The target is a bacterial PTS sugar transporter subunit IIA.

Target sequence: MNSFSKDTFLTTEEVARLLGLPEVTVQRWEHQGKIPYKIINGQVSFKKSEIIRWAKAHDLTIREKHGKSKDLISEHLLTDAIVAGGIYHNIDGDDVYTVFHNALNNLGFIDKKDHDRVFDELLNREELASTGIGNGIAIPHTRNRLDLNLSYAHVAIIFLNKPLPFNAIDGKPVTVLFMIFTTSVKEHLKMLSRISFVLQKSQLKEMLTGDIEDQNLITQIKQIESDAR

Starting minibinder sequence: MISFIIKILNFDPNANDARSEAKMKKIESADPEDFAELVLELADELEDEADGADDDDQEDLEIMVLAVIRFAFWRRSSSS

Predicted complex (target, then binder):
């Protein structure tokens, strides 16, 4: 495979697919000058070999296997899922119903045909028992596993514009959601345990309540998750 | 406190065996600093059970893991 990537140039969308990220995330890094690119015929283009080297230098996962690794549990399961799911800011709503609706409208990895099913299953799960784990954090997920045609787990980190009553265990309102989409029961149980491990670290608690750059948050989560093994 | 959390989260220890009771006792007796690792151990132990589980059993396993997670966070906030 050593000759696979010579002189290959990618579009923004193809880079997003290669990295397992939302296209808007790659666009933001492009505008911030944080990802290497070239202008060819007035269009932003990315040299694949440079993206792979850049991604490895920033501890990002490359999806070179065409994304069909359902049987693998990554050393960085949570981090890889967050990279795939994305980080979203300023999500509005005064109740869970509205917040879940607005959050889902932002998730590009959920096909529109599945939005109503996902929305209903998130609400059904939340009505059984709150996923609010305290400290302003909830971990919403569907009650019944849905076939969303995902090749790997996705976790969306969703920062709310204002605190949301969520019946969390500590009685405090929620400001951050970790919305979880997994591909198997085994992956789901492991994801819950990884989230719990990472979120119990005090340094992350403070980062989630302040203004933090998305990449710094991802890097810190990866560092902590590496300690979980 | 574990049995209170189990009852509120609709987890039935009588529907499980002595292993489930042992897991909950281990968590009840642990220091808050150990909860993160104990949740990882719980998830590893339950992965083998999930391989043969039907849909209802899988939901019960998720509910148990989430209950332990919520209890761990509750214990940690109460000890501060």
């Amino acid at each position: 495979m050593n000759s696979f990537s010579k002189d290959t140039f990618l579009t923004t969308e193809e880079v997003a697919r290669l990295l397992g990220l939302p296209e808007v995330t790659v666009q933001r890094w492009e505008h911030q000058g944080k990802i290497p690119y070239k202008i060819i015929n007035g269009q932003v283009s990315f040299k694949k070999s440079e993206i792979i080297r850049w991604a490895k230098a920033h501890d990002l996962t490359i999806r070179e296997k065409h994304g069909k690794s359902k049987d693998l549990i990554s050393e960085h399961l949570l981090t890889d899922a967050i990279v795939a799911g994305g980080i979203y800011h300023n999500i509005d709503g005064d109740d869970v119903y509205t917040v879940f609706h607005n959050a889902l409208n932002n998730l590009g990895f959920i096909d529109k045909k599945d939005h109503d099913r996902v929305f209903d299953e998130l609400l059904n799960r939340e009505e059984l028992a709150s996923t609010g784990i305290g400290n302003g954090i909830a971990i919403p997920h569907t009650r019944n596993r849905l076939d969303l045609n995902l090749s790997y787990a996705h976790v969306a980190i969703i920062f709310l514009n204002k605190p949301l009553p969520f019946n969390a265990i500590d009685g405090k309102p929620v400001t951050v959601l970790f919305m979880i989409f997994t591909t198997s029961v085994k992956e789901h149980l492991k994801m819950l345990s990884r989230i719990s491990f990472v979120l119990q670290k005090s340094q992350l608690k403070e980062m989630l309540t302040g203004d933090i750059e998305d990449q710094n948050l991802i890097t810190q989560i990866k560092q902590i998750e590496s300690d979980a093994r | 406190m574990i049995s209170f959390i189990i009852k509120i989260l609709n987890f039935d220890p009588n529907a499980n065996d002595a292993r489930s009771e042992a897991k909950m006792k281990k968590i009840e007796s642990a220091d808050p600093e150990d909860f993160a690792e104990l949740v990882l151990e719980l998830a590893d132990e339950l992965e083998d059970e999930a391989d043969g589980a039907d849909d209802d059993d899988q939901e019960d396993l998720e509910i148990m893991v989430l209950a332990v997670i919520r209890f761990a966070f509750w214990r940690r906030s109460s000890s501060s």

All structures and effects described here come from computation, and none was measured by experiment.

## Q58M

The first candidate, Q58M, scores about the same as the starting design, which is retained. Gln58, in the binder's helix 4, rests against target Val185. Methionine keeps that contact and also reaches target Arg145 and His188, but the wider reach brings no predicted benefit.

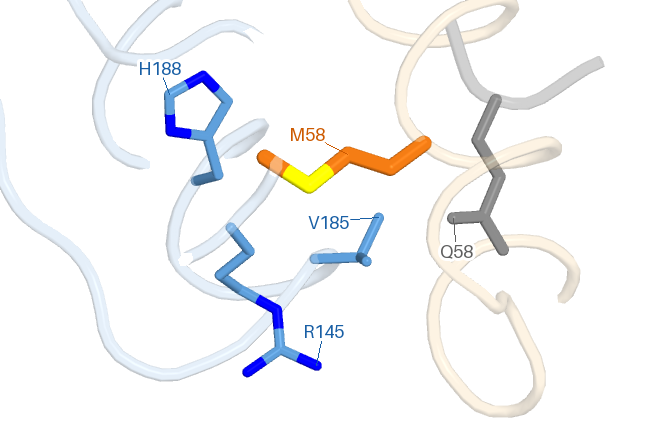
Q58M beside target Arg145, Val185 and His188, with the old side chain gray, the new one orange and target residues blue. Dashes in these pictures mark polar contacts in a single prediction; only those that persist from model to model count as bonds in the text.

## V39S and F73K

Combining V39S with F73K is expected to reduce affinity. Binder Val39, in helix 3, lies against target Ser193 and Ser196, while Phe73, in helix 4, meets target Ile133, Leu199 and Gln200. The candidate has no reliably modelled position on the target. Both substitutions replace nonpolar side chains with polar ones, and either could be responsible.

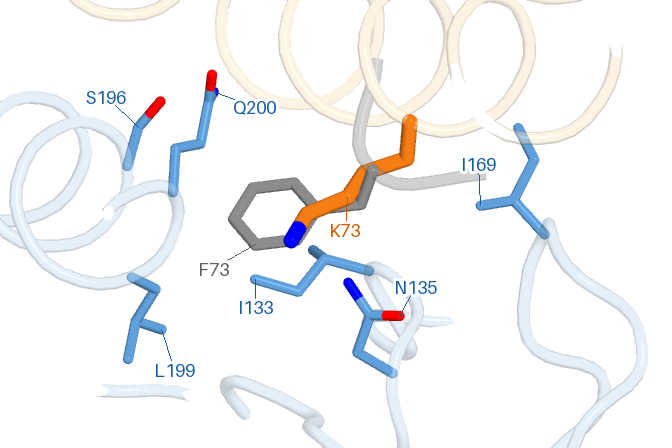
F73K with target Ile133, Ser196, Leu199 and Gln200.

## F73Y

F73Y is inferior to the starting design by the score. Tyrosine adds only a hydroxyl group, yet the model can no longer place the binder with confidence. The nonpolar surface of target Ile133 and Leu199 may offer that hydroxyl neither room nor a hydrogen-bonding partner.

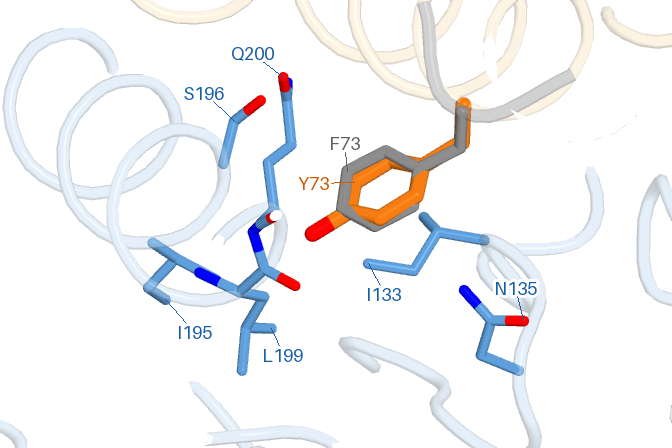
F73Y near target Ile133, Leu199 and Gln200.

## A50E

With A50E, the binder is less likely to bind, by the model. Ala50, in helix 3, sits against target Val185. The new binding arrangement is uncertain, but a long, charged glutamate is plausibly a poor fit where a methyl group meets a nonpolar neighbor.

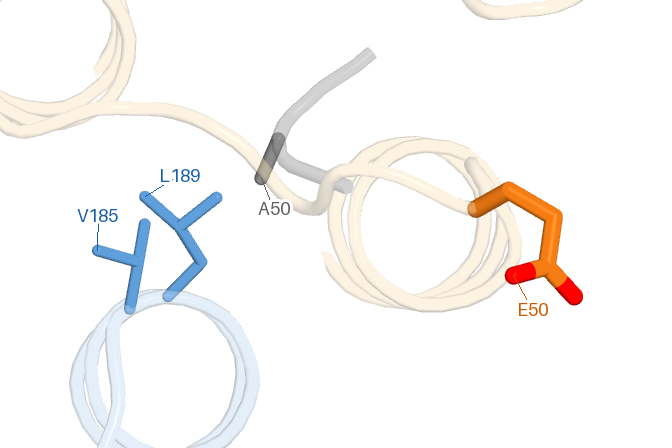
A50E laid onto the earlier design's pose, beside target Val185 and Leu189.

## W74Q

The W74Q candidate is expected to be a weaker binder. Trp74, in helix 4, covers Ile169 in a target loop, and without it no dependable complex is predicted. Smaller, polar glutamine probably cannot shield the isoleucine as the broad indole ring does.

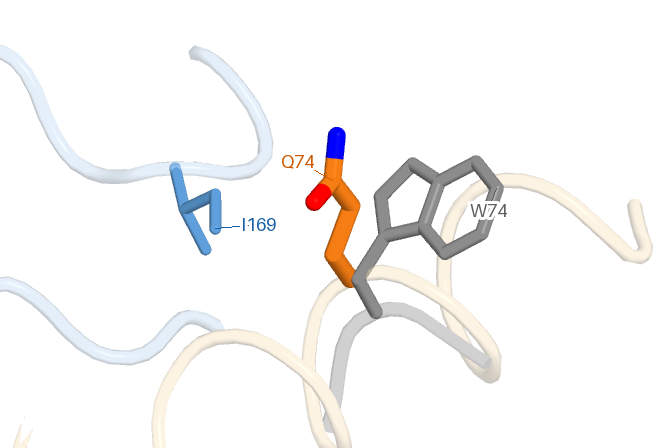
W74Q next to target Ile169.

## L66Q

L66Q is also expected to reduce affinity. Binder Leu66, in helix 4, contacts target Thr131 and Ile139. Glutamine leaves the binding mode unresolved, perhaps because its amide must give up water to enter a largely nonpolar site.

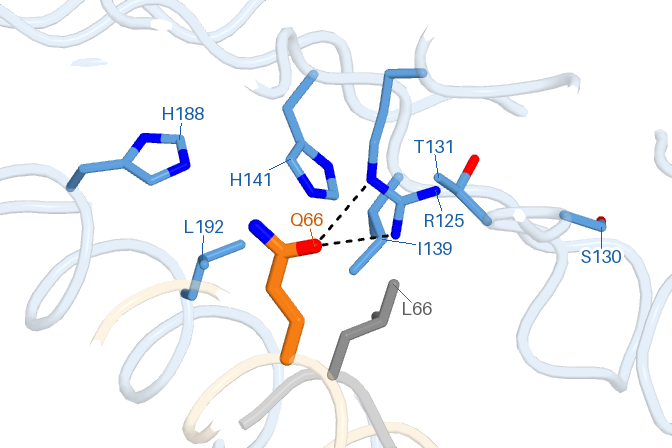
L66Q among target Thr131, Ile139, His141 and Leu192.

## V39F and F73M

Together, V39F and F73M are inferior to the starting design by the score, and the model finds no convincing placement. Phenylalanine at binder position 39 may crowd target Ser193 and Ser196, while methionine at 73 withdraws a flat ring from target Ile133 and Leu199. The two effects cannot be separated.

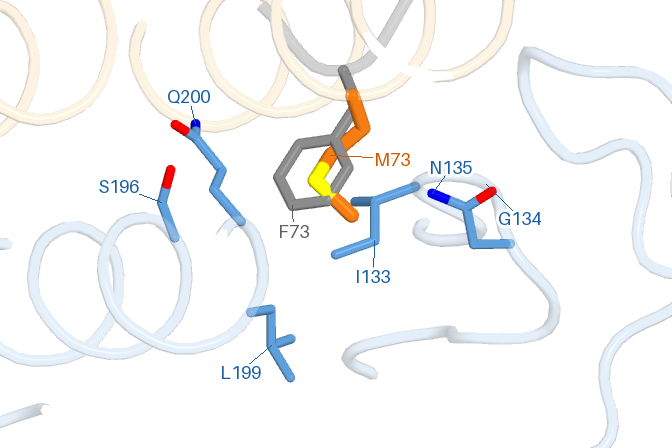
F73M with target Ile133, Ser196, Leu199 and Gln200.

## I63D

I63D is expected to enhance affinity greatly, and this candidate becomes the best design so far. Ile63, in helix 4, has no stable partner on the target, whereas aspartate forms salt bridges with target Arg125 and Arg143. Matching their positive charge is the likely source of the gain. Elsewhere, binder Ile8 meets target Ile169 and binder Val65 meets target Leu189, while binder Arg70 loses its packing against target Ile133.

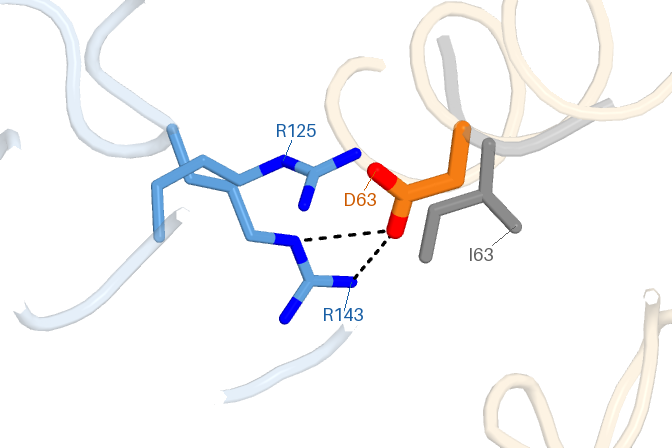
I63D with target Arg125 and Arg143.

## L40Y

Added to the I63D design, L40Y is expected to give a much weaker binder. Leu40, in helix 3, touches target Ser193, Arg194, Phe197 and Ala228, and tyrosine touches the same residues. However, binder Ala36 parts from target Gln200, binder Glu37 from target Phe197, and binder Ile8 from target Ile169. The bulkier ring may be propping the surfaces apart.

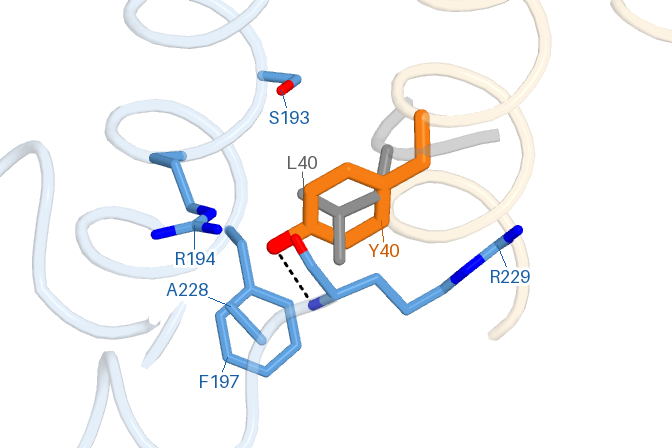
L40Y against target Ser193, Arg194, Phe197 and Ala228.

## A50H

A50H makes the best design so far much less likely to bind, by the model. In that design, binder Ala50 only grazes target Val185 and Leu189, and histidine leaves the complex poorly defined. Taken with A50E, this suggests that the position has little room for a larger, polar side chain.

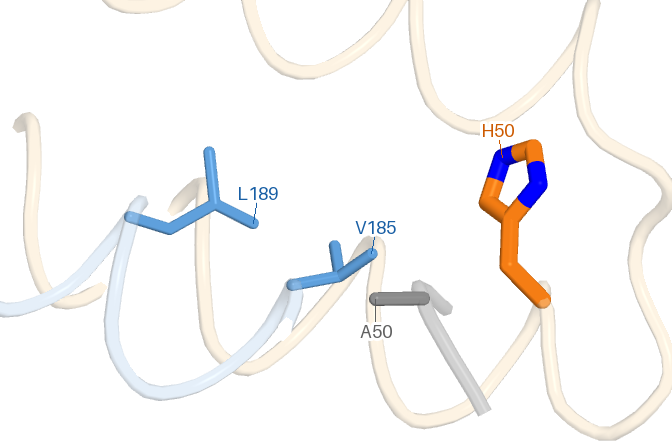
A50H beside target Val185 and Leu189.

## E59K and L66F

The candidate with E59K and L66F is expected to be a stronger binder, and both helix 4 substitutions are carried forward alongside I63D. Where Leu66 now contacts only target Ile139, phenylalanine reaches target Thr131, Ile133, Ile139, His141 and Leu192. Lys59 gives up the glutamate's salt bridge to target Arg143 and brings a like charge near it, but forms a hydrogen bond with target Asn144. Salt bridges from binder Asp51 to target Lys186 and from binder Asp63 to target Arg125 are lost.

Fuller occupation of a nonpolar site is an appealing explanation, consistent with L66Q, but neither substitution is tested alone.

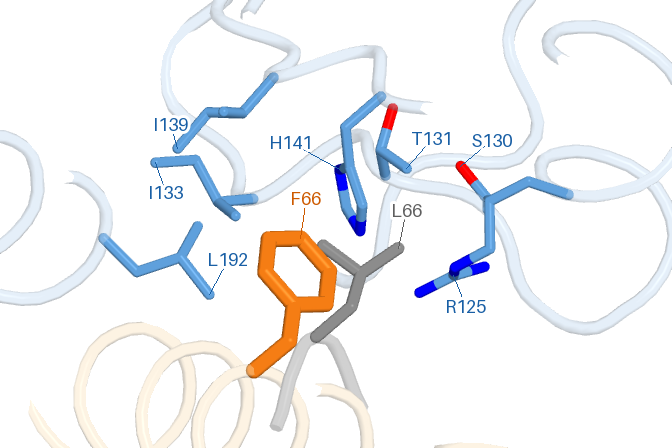
L66F among target Thr131, Ile133, Ile139, His141 and Leu192.

## F11E

F11E is superior to the best design so far by the score, and it is kept. Phe11, in helix 1, makes no lasting target contact, and glutamate only brushes target Leu128 and Ala129, which hardly explains the gain. The effect may come through the adjoining binder loop, where Asp12 now meets target Ala129 and Asn14 meets target Arg143. Binder Arg76 loses its hydrogen bond to the backbone of target Gln200.

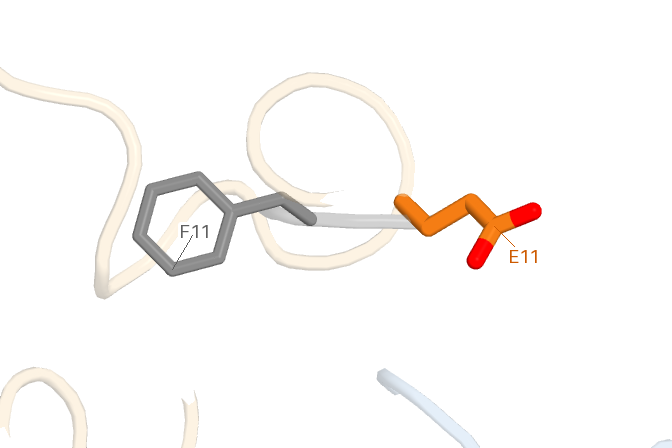
F11E, with no target residue close enough to be drawn.

## Q58M and R70P

Pairing Q58M with R70P is expected to reduce affinity sharply from that of the design carrying F11E. Met58 contacts target Val185, as glutamine does. Binder Arg70 skims the target loop around Ser130 and also Ile169, whereas proline presses on target Ile133 and Ile169. The binder shifts, and its Ile8, Asp12 and Asn14 lose their target contacts.

Proline lacks the backbone NH needed for helical hydrogen bonding and may distort helix 4. It is the likelier cause, since Q58M alone is neutral in the starting design.

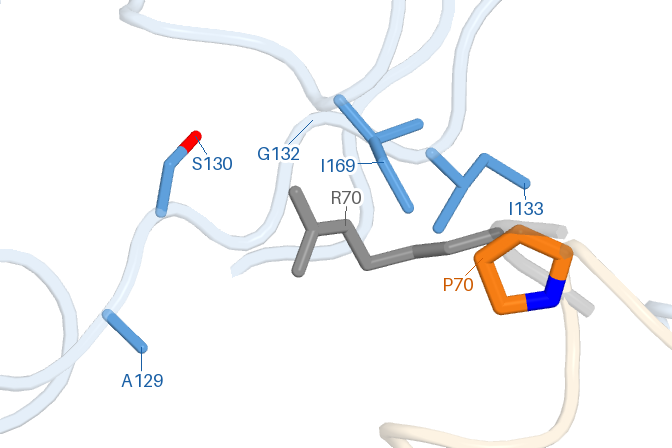
R70P near target Ala129, Ser130, Gly132, Ile133 and Ile169.

## E62I

The E62I candidate is inferior to the best design so far by the score. Glu62, in helix 4, forms a salt bridge with target Arg145 and lies along target Val185, His188 and Leu189. Isoleucine cannot pair with that charge and instead touches target Arg143, Asn144 and His188. The binder moves, bringing its Arg70 near the like charge of target Arg125. The acid probably helps hold the helix in register.

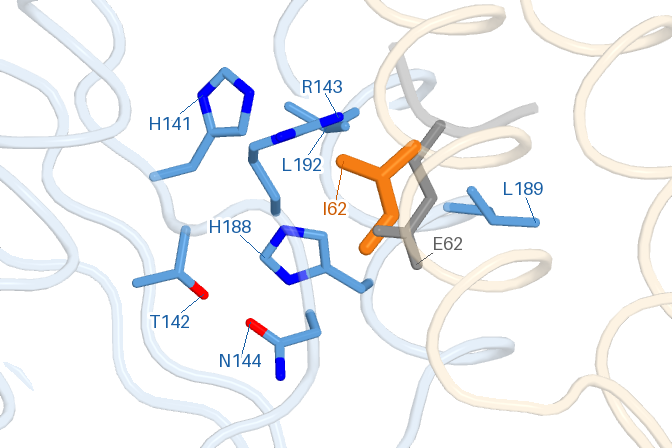
E62I with target Arg143, Asn144, His188 and Leu189.

## A43I

With A43I, the binder is far less likely to bind, by the model. Ala43, in helix 3, fits against target Leu189, and isoleucine extends to target Ser193 as well. Meanwhile, binder Ile8, Asp12 and Asn14 come away from the target. A branched side chain may act as a wedge where a methyl group allows close approach.

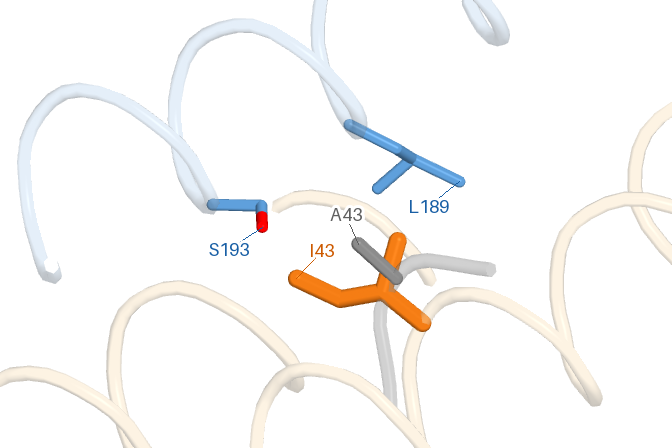
A43I beside target Leu189 and Ser193.

## S77E

S77E is expected to leave affinity essentially unchanged and is not adopted. Ser77, late in helix 4, has no consistent target contact. Glutamate gains a hydrogen bond to target Asn135, while binder Ile8 loses touch with target Ile169. A hydrogen bond at the rim may be worth little because water competes for it.

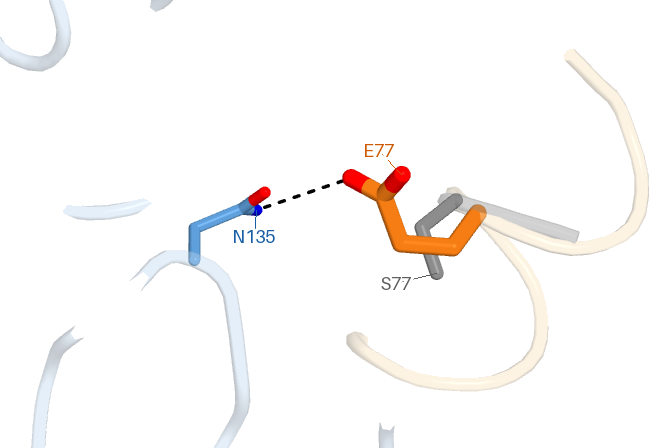
S77E next to target Asn135.

## A53V and K59R

The candidate with A53V and K59R is expected to be a weaker binder than the best design so far. Position 53, in a binder loop, has no steady contact with either side chain. Arg59 reproduces lysine's hydrogen bond to target Asn144 and its like charge near target Arg143. Binder Asp51 regains its salt bridge to target Lys186, but binder Ile8, Asp12 and Ala43 lose contacts. The contacts do not show which substitution is responsible.

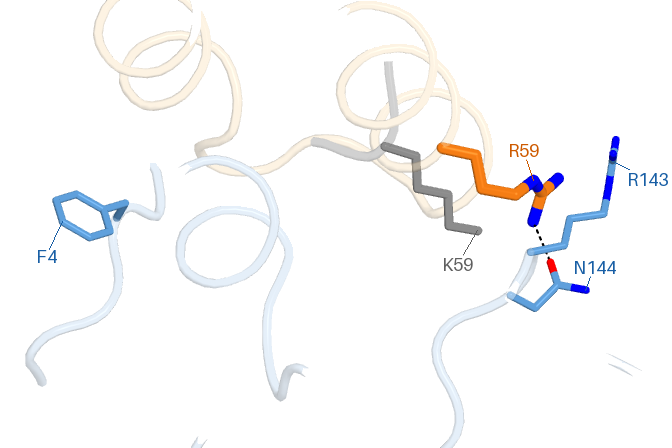
K59R with target Arg143 and Asn144.

## P13A

P13A scores on a par with the best design so far and is not retained. Pro13, in the binder loop after helix 1, lightly touches target Leu128, and alanine makes no stable contact. Neither that touch nor proline's rigidity appears to matter much.

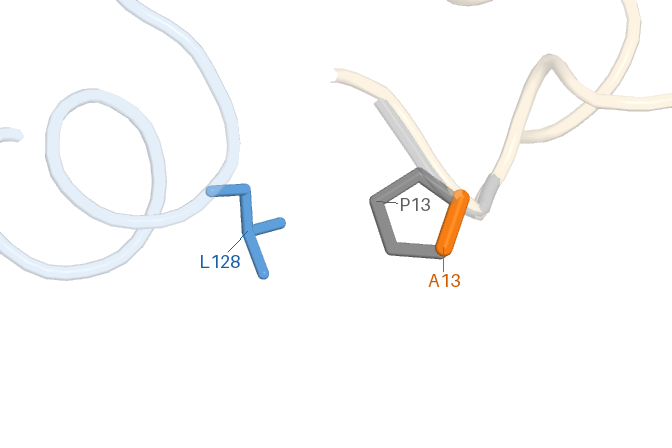
P13A near target Leu128.

## What the target wants from a binder

The best design overall carries F11E, E59K, I63D and L66F. Its interface is confidently modelled, and it is expected to be a much stronger binder than the starting design.

Final sequence: MISFIIKILNEDPNANDARSEAKMKKIESADPEDFAELVLELADELEDEADGADDDDQKDLEDMVFAVIRFAFWRRSSSS

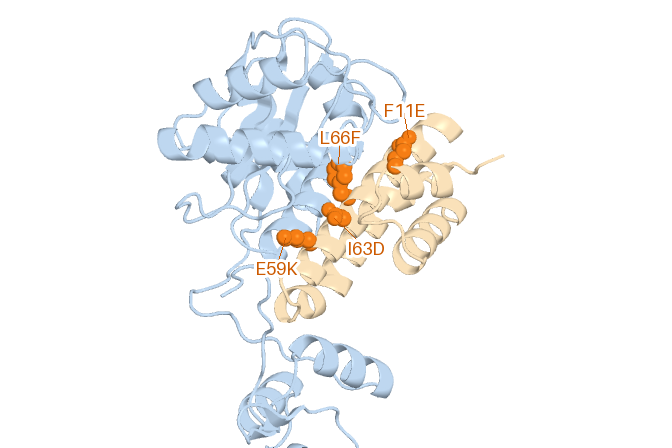
The final complex, with the target pale blue, the binder pale orange and the side chains that differ from the start as orange spheres.

The predictions favor an interface carried by binder helices 3 and 4. Helix 4 needs large hydrophobic side chains: Phe66 among target Ile133, Ile139 and Leu192, Phe73 against target Ile133 and Leu199, and Trp74 over target Ile169. Acids suit the nearby target arginines, with Asp63 facing Arg143 and Glu62 facing Arg145. Lys59 is accepted in that region, although its own contribution is unknown. Outside these helices, glutamate is preferred to phenylalanine at binder position 11, probably for indirect reasons.

On helix 3, the predictions favor compact side chains: Ala43 against target Leu189, Ala50 by target Val185, and leucine rather than tyrosine at position 40, by target Phe197. Binder Asp44 and Glu47 complement target Lys190 and Lys186.

By the model, a design should avoid extra bulk at binder positions 40, 43 and 50, polar groups at 66, 73 and 74, loss of the acid at 62, and probably proline within helix 4. Added contacts at the edges, as at positions 58 and 77, are not enough to raise predicted affinity.